# Changes to a nanobody against a nuclear transport factor 2 family protein

The target, a nuclear transport factor 2 family protein from Rhodobacterales: MDSVTEAAIRETVATYVMGMTFGDAGQLRAAFHPRGVSAGHFGGALEWMGVEAFAEDCAAHALPAGAEVPAWEIEMIRTSGDTAVVIVTNVWAGEKFRDTLTLLEEDGRWRIVFKCFHHLA

The starting nanobody, numbered sequentially along its chain: DVQLVESGGGSVQAGGSLRLSCAASGRTDDIEFMAWFRQAPGKEREFVVAIFFVTGSTSYADSVKGRFTISVDNAKDTVYLQMNSLKPEDTAVYYCAAFIWDDDRGRYYSYWGLGTQVTVSS

All structures here are computer models, and every effect on binding is predicted from them rather than measured.

## Leucine in place of Ser57

What happens when leucine replaces Ser57, a CDR2 residue that hydrogen-bonds to Glu11 on a target helix?

The change is predicted to diminish binding sharply, and the starting design remains the baseline. No reliable binding arrangement emerges, probably because leucine has no hydroxyl to offer the carboxylate.

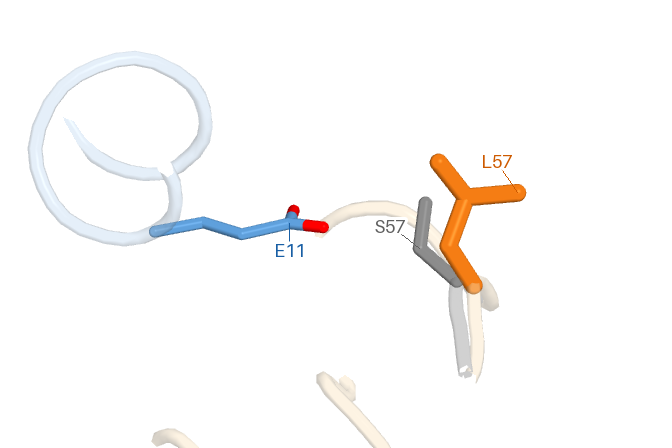
Leucine in place of Ser57, overlaid on the earlier pose near target Glu11, with the old side chain gray, the new one orange and target residues blue. These views use one predicted model apiece and draw its polar contacts as dashes; the discussion ignores those that don't recur across predictions.

## Leucine in place of Tyr108

In CDR3, Tyr108 rests against the target's Arg10 and Trp72. How does leucine fare there?

It is predicted to be very harmful and is dropped. The model cannot place this variant with confidence. A flat ring likely suits the arginine and tryptophan better than a branched chain does.

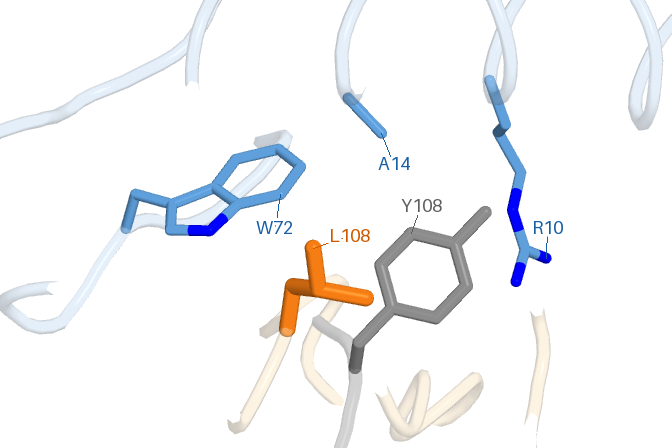
Leucine in place of Tyr108, with target Arg10, Ala14 and Trp72.

## Glutamine in place of Ser59

Ser59 in CDR2 only grazes the target's Gln27. What does glutamine do in its place?

This change is predicted to boost binding, and it joins the baseline. Gln59 lies against Thr15 on the target, so its extra length appears to reach helix surface that serine cannot.

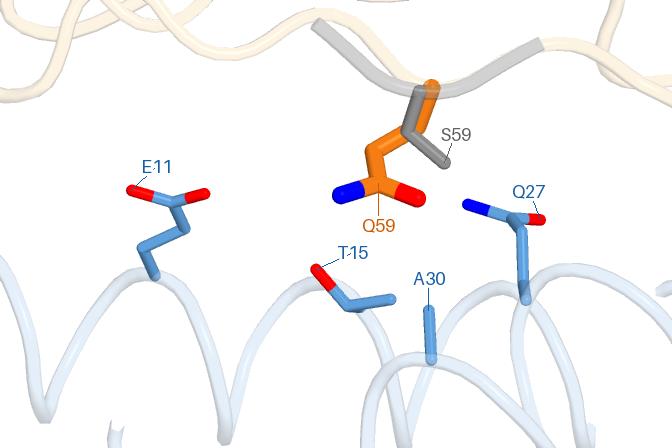
Glutamine in place of Ser59, with target Glu11, Thr15, Gln27 and Ala30.

## Serine in place of Phe52

Phe52 in CDR2 covers the target's Glu11 and Ala14. What if it becomes serine?

Predicted binding is greatly diminished, so Phe52 stays. The variant has no dependable pose, plausibly because little serine leaves bare the stretch of helix that the ring covers.

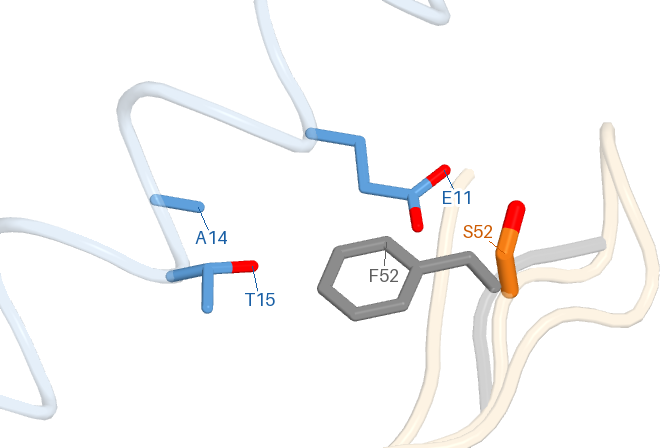
Serine in place of Phe52, overlaid on the earlier pose with target Glu11, Ala14 and Thr15.

## Aspartate in place of Tyr108

How does aspartate compare with the nanobody's Tyr108 beside target Arg10 and Trp72?

It is predicted to do serious harm and is not kept. The nanobody shifts, leaving Asp108 just brushing the target's Ala8 and Gly108. Nanobody Thr55 loses target Ala8, while nanobody Asp103 moves away from the like-charged target Glu6. Although aspartate could in principle pair with arginine, charge seems a poor substitute for the ring.

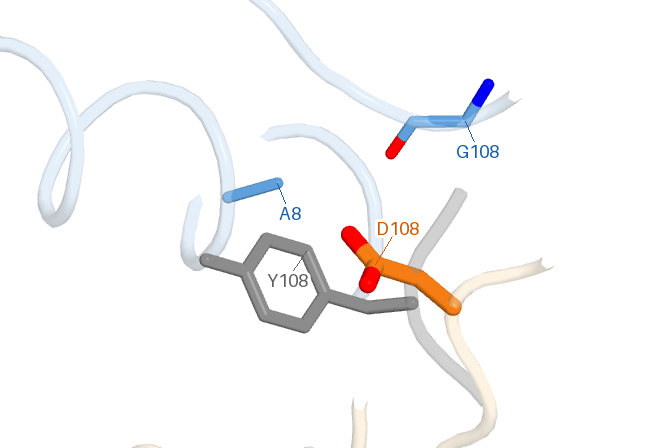
Aspartate in place of Tyr108, with the old binder overlaid on the new pose near target Ala8 and Gly108.

## Isoleucine in place of Ser57

What comes of putting isoleucine where the nanobody's Ser57 bonds to target Glu11?

The variant is predicted to diminish binding, and the baseline stands. Ile57 makes no lasting contact. Elsewhere, nanobody Glu44 gains target Ala65 and nanobody Tyr108 loses target Arg10. As with leucine, the missing hydrogen bond is the likely cost.

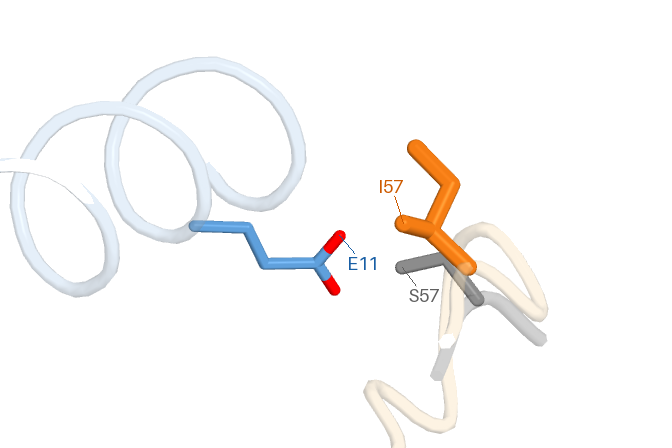
Isoleucine in place of Ser57, with target Glu11.

## Asparagine in place of Phe33

Phe33 in CDR1 sits on the target's Ala14 and Met18. What is the effect of asparagine here?

A large loss of binding is predicted, so Phe33 is retained. Asn33 has no steady partner, though the nanobody's framework Arg45 gains a hydrogen bond to the backbone of target Ala67. A small polar amide is probably ill suited to this hydrophobic patch.

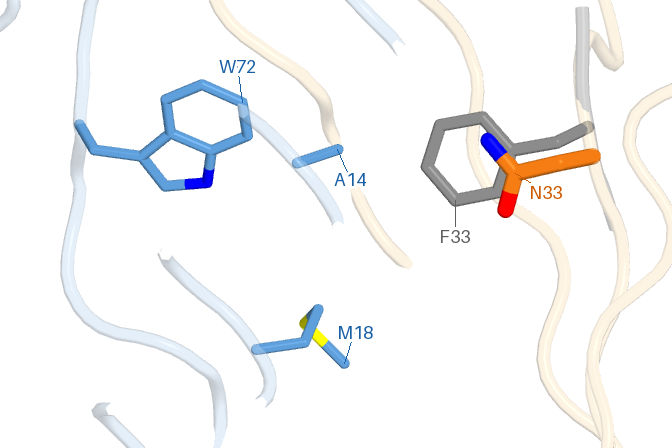
Asparagine in place of Phe33, with target Ala14, Met18 and Trp72.

## Aspartate in place of Phe52

And if aspartate replaces the nanobody's Phe52, over target Glu11 and Ala14?

This is predicted to be highly harmful and is set aside. The model finds no convincing fit. Aspartate gives up the ring, as serine does, and may also repel Glu11.

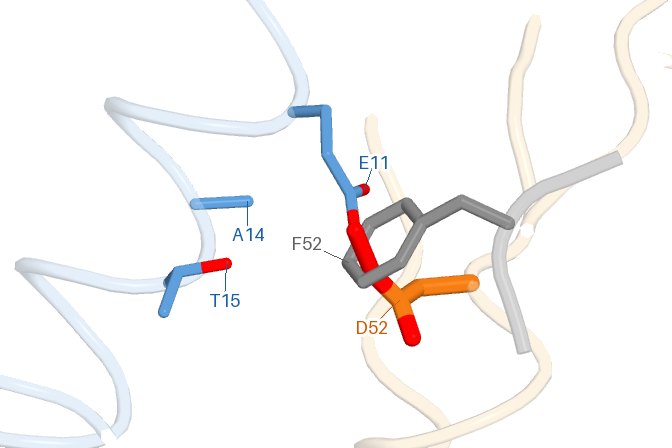
Aspartate in place of Phe52, with target Glu11, Ala14 and Thr15.

## Isoleucine in place of Glu32

Glu32 in CDR1 forms a salt bridge with the target's Arg10. How does the design respond to isoleucine there?

Binding is predicted to diminish steeply, and Glu32 stays for this baseline. The variant's placement is uncertain. Isoleucine cannot balance the arginine's charge, which suggests that the salt bridge matters.

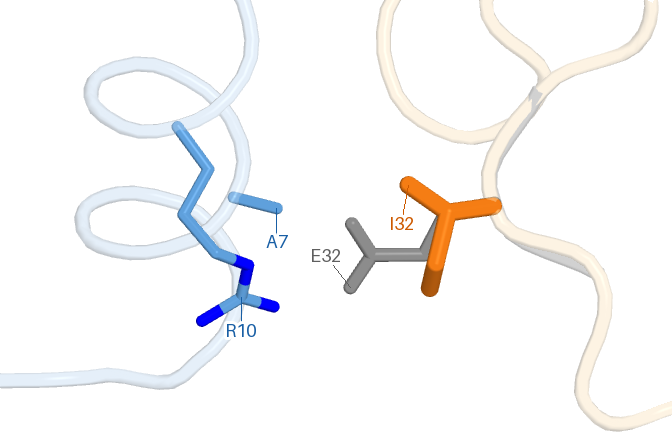
Isoleucine in place of Glu32, overlaid on the earlier pose with target Ala7 and Arg10.

## Aspartate in place of Glu32

What about aspartate for the nanobody's Glu32, the partner of target Arg10?

The change is predicted to be helpful and is carried forward alongside Gln59. Asp32 preserves the salt bridge. Nanobody Phe33 and Phe99 both gain contact with target Trp72, and nanobody Thr55 moves from target Ala8 to Ala7. The shorter acid may let the surrounding loops settle more snugly.

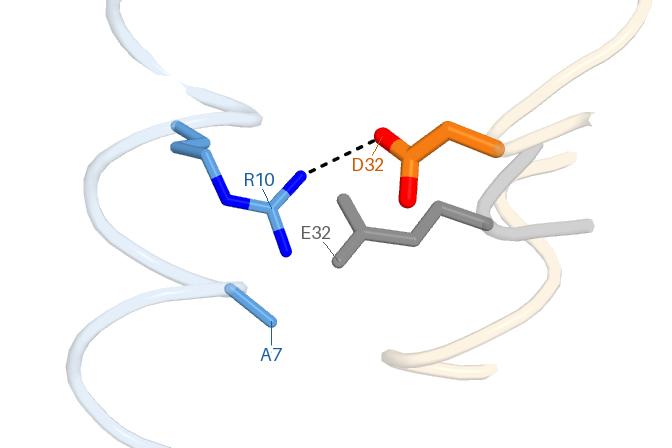
Aspartate in place of Glu32, with target Ala7 and Arg10.

## Asparagine in place of Thr55

Thr55 in CDR2 now touches target Ala7 and hydrogen-bonds to target Glu11. Where does a change to asparagine lead?

It is predicted to diminish binding considerably, so the baseline keeps Thr55. The nanobody adopts a different pose, with Asn55 against target Met18 and hydrogen-bonded to target Gln27. Being polar is apparently not enough: threonine's compact pairing of hydroxyl and methyl may fit the original site better.

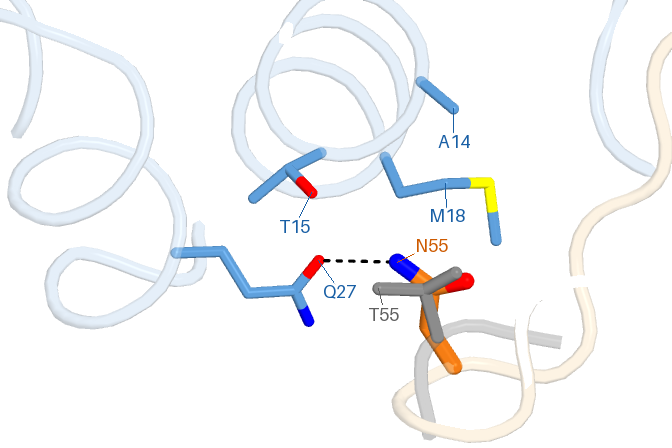
Asparagine in place of Thr55, with the old binder overlaid on the new pose near target Ala14, Thr15, Met18 and Gln27.

## Leucine in place of Tyr108, alongside Asp32 and Gln59

In this baseline, nanobody Tyr108 lies against target Arg10 and Trp72, hydrogen-bonding to the first and pairing backbones with the second. How does leucine do in this setting?

Again it is predicted to be very harmful, and it is discarded. The nanobody binds differently in the model, with Leu108 on target Val4 and Ala8. Both substitutes tried here lack the aromatic ring and hydroxyl, which probably help hold CDR3 in position.

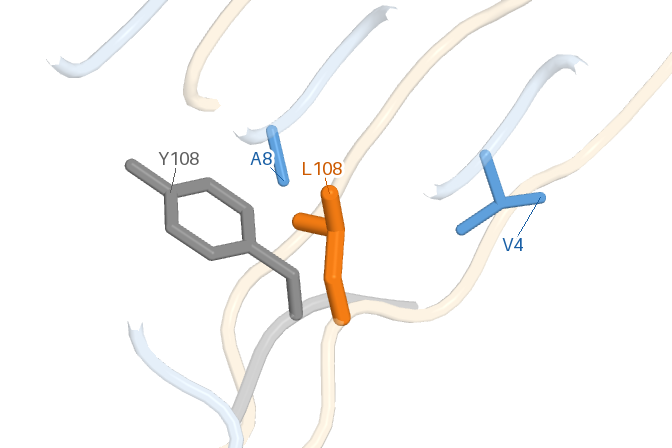
Leucine in place of Tyr108, with the old binder overlaid on the new pose near target Val4 and Ala8.

## Alanine in place of Ser57

What if the nanobody's Ser57, bonded to target Glu11, becomes alanine?

The prediction is for much diminished binding, so serine remains. Ala57 hardly reaches Glu11. Nanobody Phe33 loses target Trp72, Phe52 loses target Ala14, and Gln59 loses a hydrogen bond to target Thr15. New contacts from nanobody Thr55 to target Ala8, and a salt bridge from nanobody Asp62 to target Arg29, do not compensate. Since even a small replacement fares poorly, the hydroxyl looks more important than size alone.

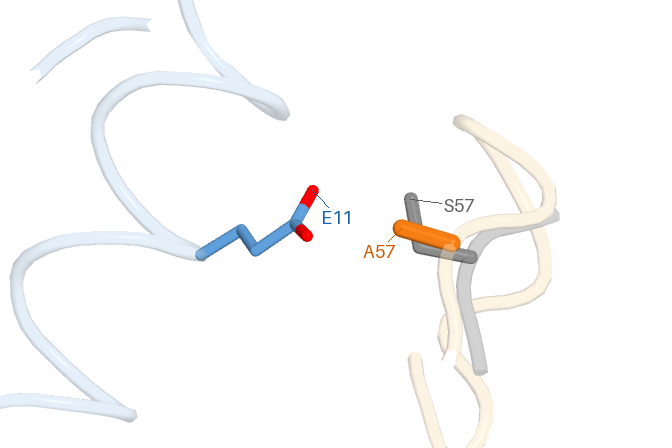
Alanine in place of Ser57, with target Glu11.

## Leucine in place of Phe52

How does leucine compare with the nanobody's Phe52 against target Glu11 and Ala14?

Major harm to binding is predicted, and the baseline is unchanged. No trustworthy pose appears. Taken with serine and aspartate, this suggests that the site needs the ring's breadth and flatness as well as hydrophobicity.

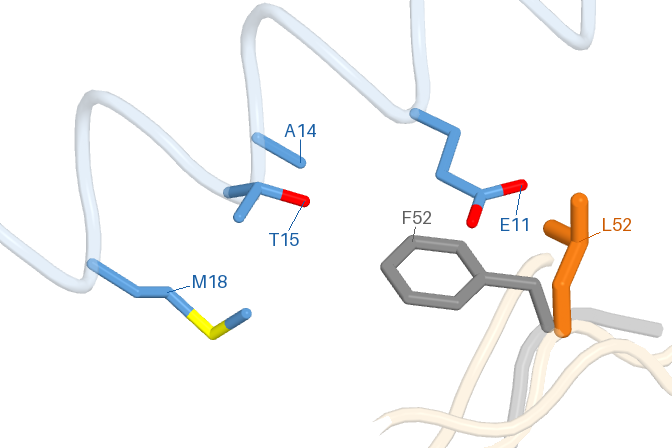
Leucine in place of Phe52, overlaid on the earlier pose with target Glu11, Ala14, Thr15 and Met18.

## Valine in place of Met34

Met34 in CDR1 has no consistent contact with the target. What does valine do there?

It is predicted to boost binding and enters the baseline. Val34 makes no steady contact either, but the nanobody's Arg45, Phe47 and Phe99 gain contacts with target Gly66, Met18 and Val69, respectively. The effect is presumably indirect, perhaps through the nanobody's internal packing, though the contacts do not reveal the cause.

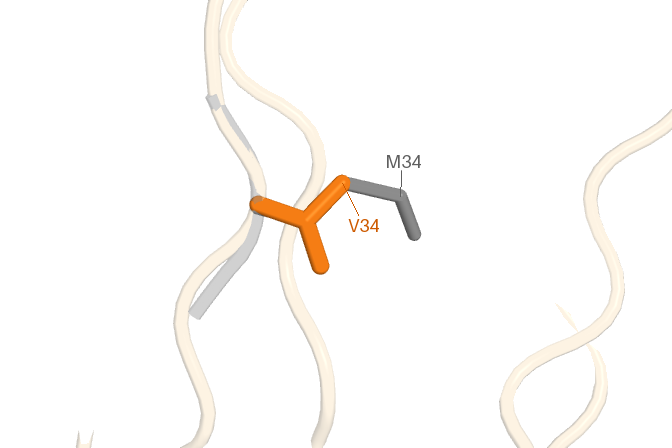
Valine in place of Met34, with no target residue near enough to be drawn.

## What this target wants from a binder

The best design combines Asp32, Val34 and Gln59. It is predicted to bind far better than the starting nanobody, with a confidently modelled interface.

Its sequence: DVQLVESGGGSVQAGGSLRLSCAASGRTDDIDFVAWFRQAPGKEREFVVAIFFVTGSTQYADSVKGRFTISVDNAKDTVYLQMNSLKPEDTAVYYCAAFIWDDDRGRYYSYWGLGTQVTVSS

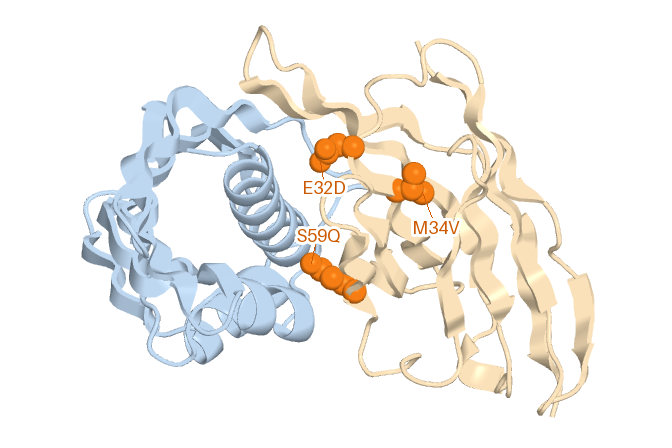
The whole final complex, with the target pale blue, the nanobody pale orange and the side chains that differ from the start as orange spheres.

The predictions favor precise polar partners along the target's helix. Target Arg10 pairs with an acid at nanobody position 32, preferably aspartate. Target Glu11 takes hydrogen bonds from nanobody Thr55, Ser57 and Gln59, the last also bonding to target Thr15.

Around these, the predictions favor aromatic rings on the nanobody: Phe33 over target Ala14, Met18 and Trp72, Phe52 against target Glu11, and Tyr108 against target Arg10 and Trp72. Valine is preferred to methionine at nanobody position 34, away from the contact surface.

Other contacts are modelled but untested by any change. CDR3 residues Trp101, Gly106 and Arg107 meet the target strand at Glu73 and Ile74, while framework Phe37, Phe47 and Trp112 cover target Met18, Phe22 and Val69 between them.

The changes to avoid, by these predictions, are removing the nanobody's charge at 32 or hydroxyl at 57, putting asparagine at 55, and trading the rings at 33, 52 or 108 for smaller side chains.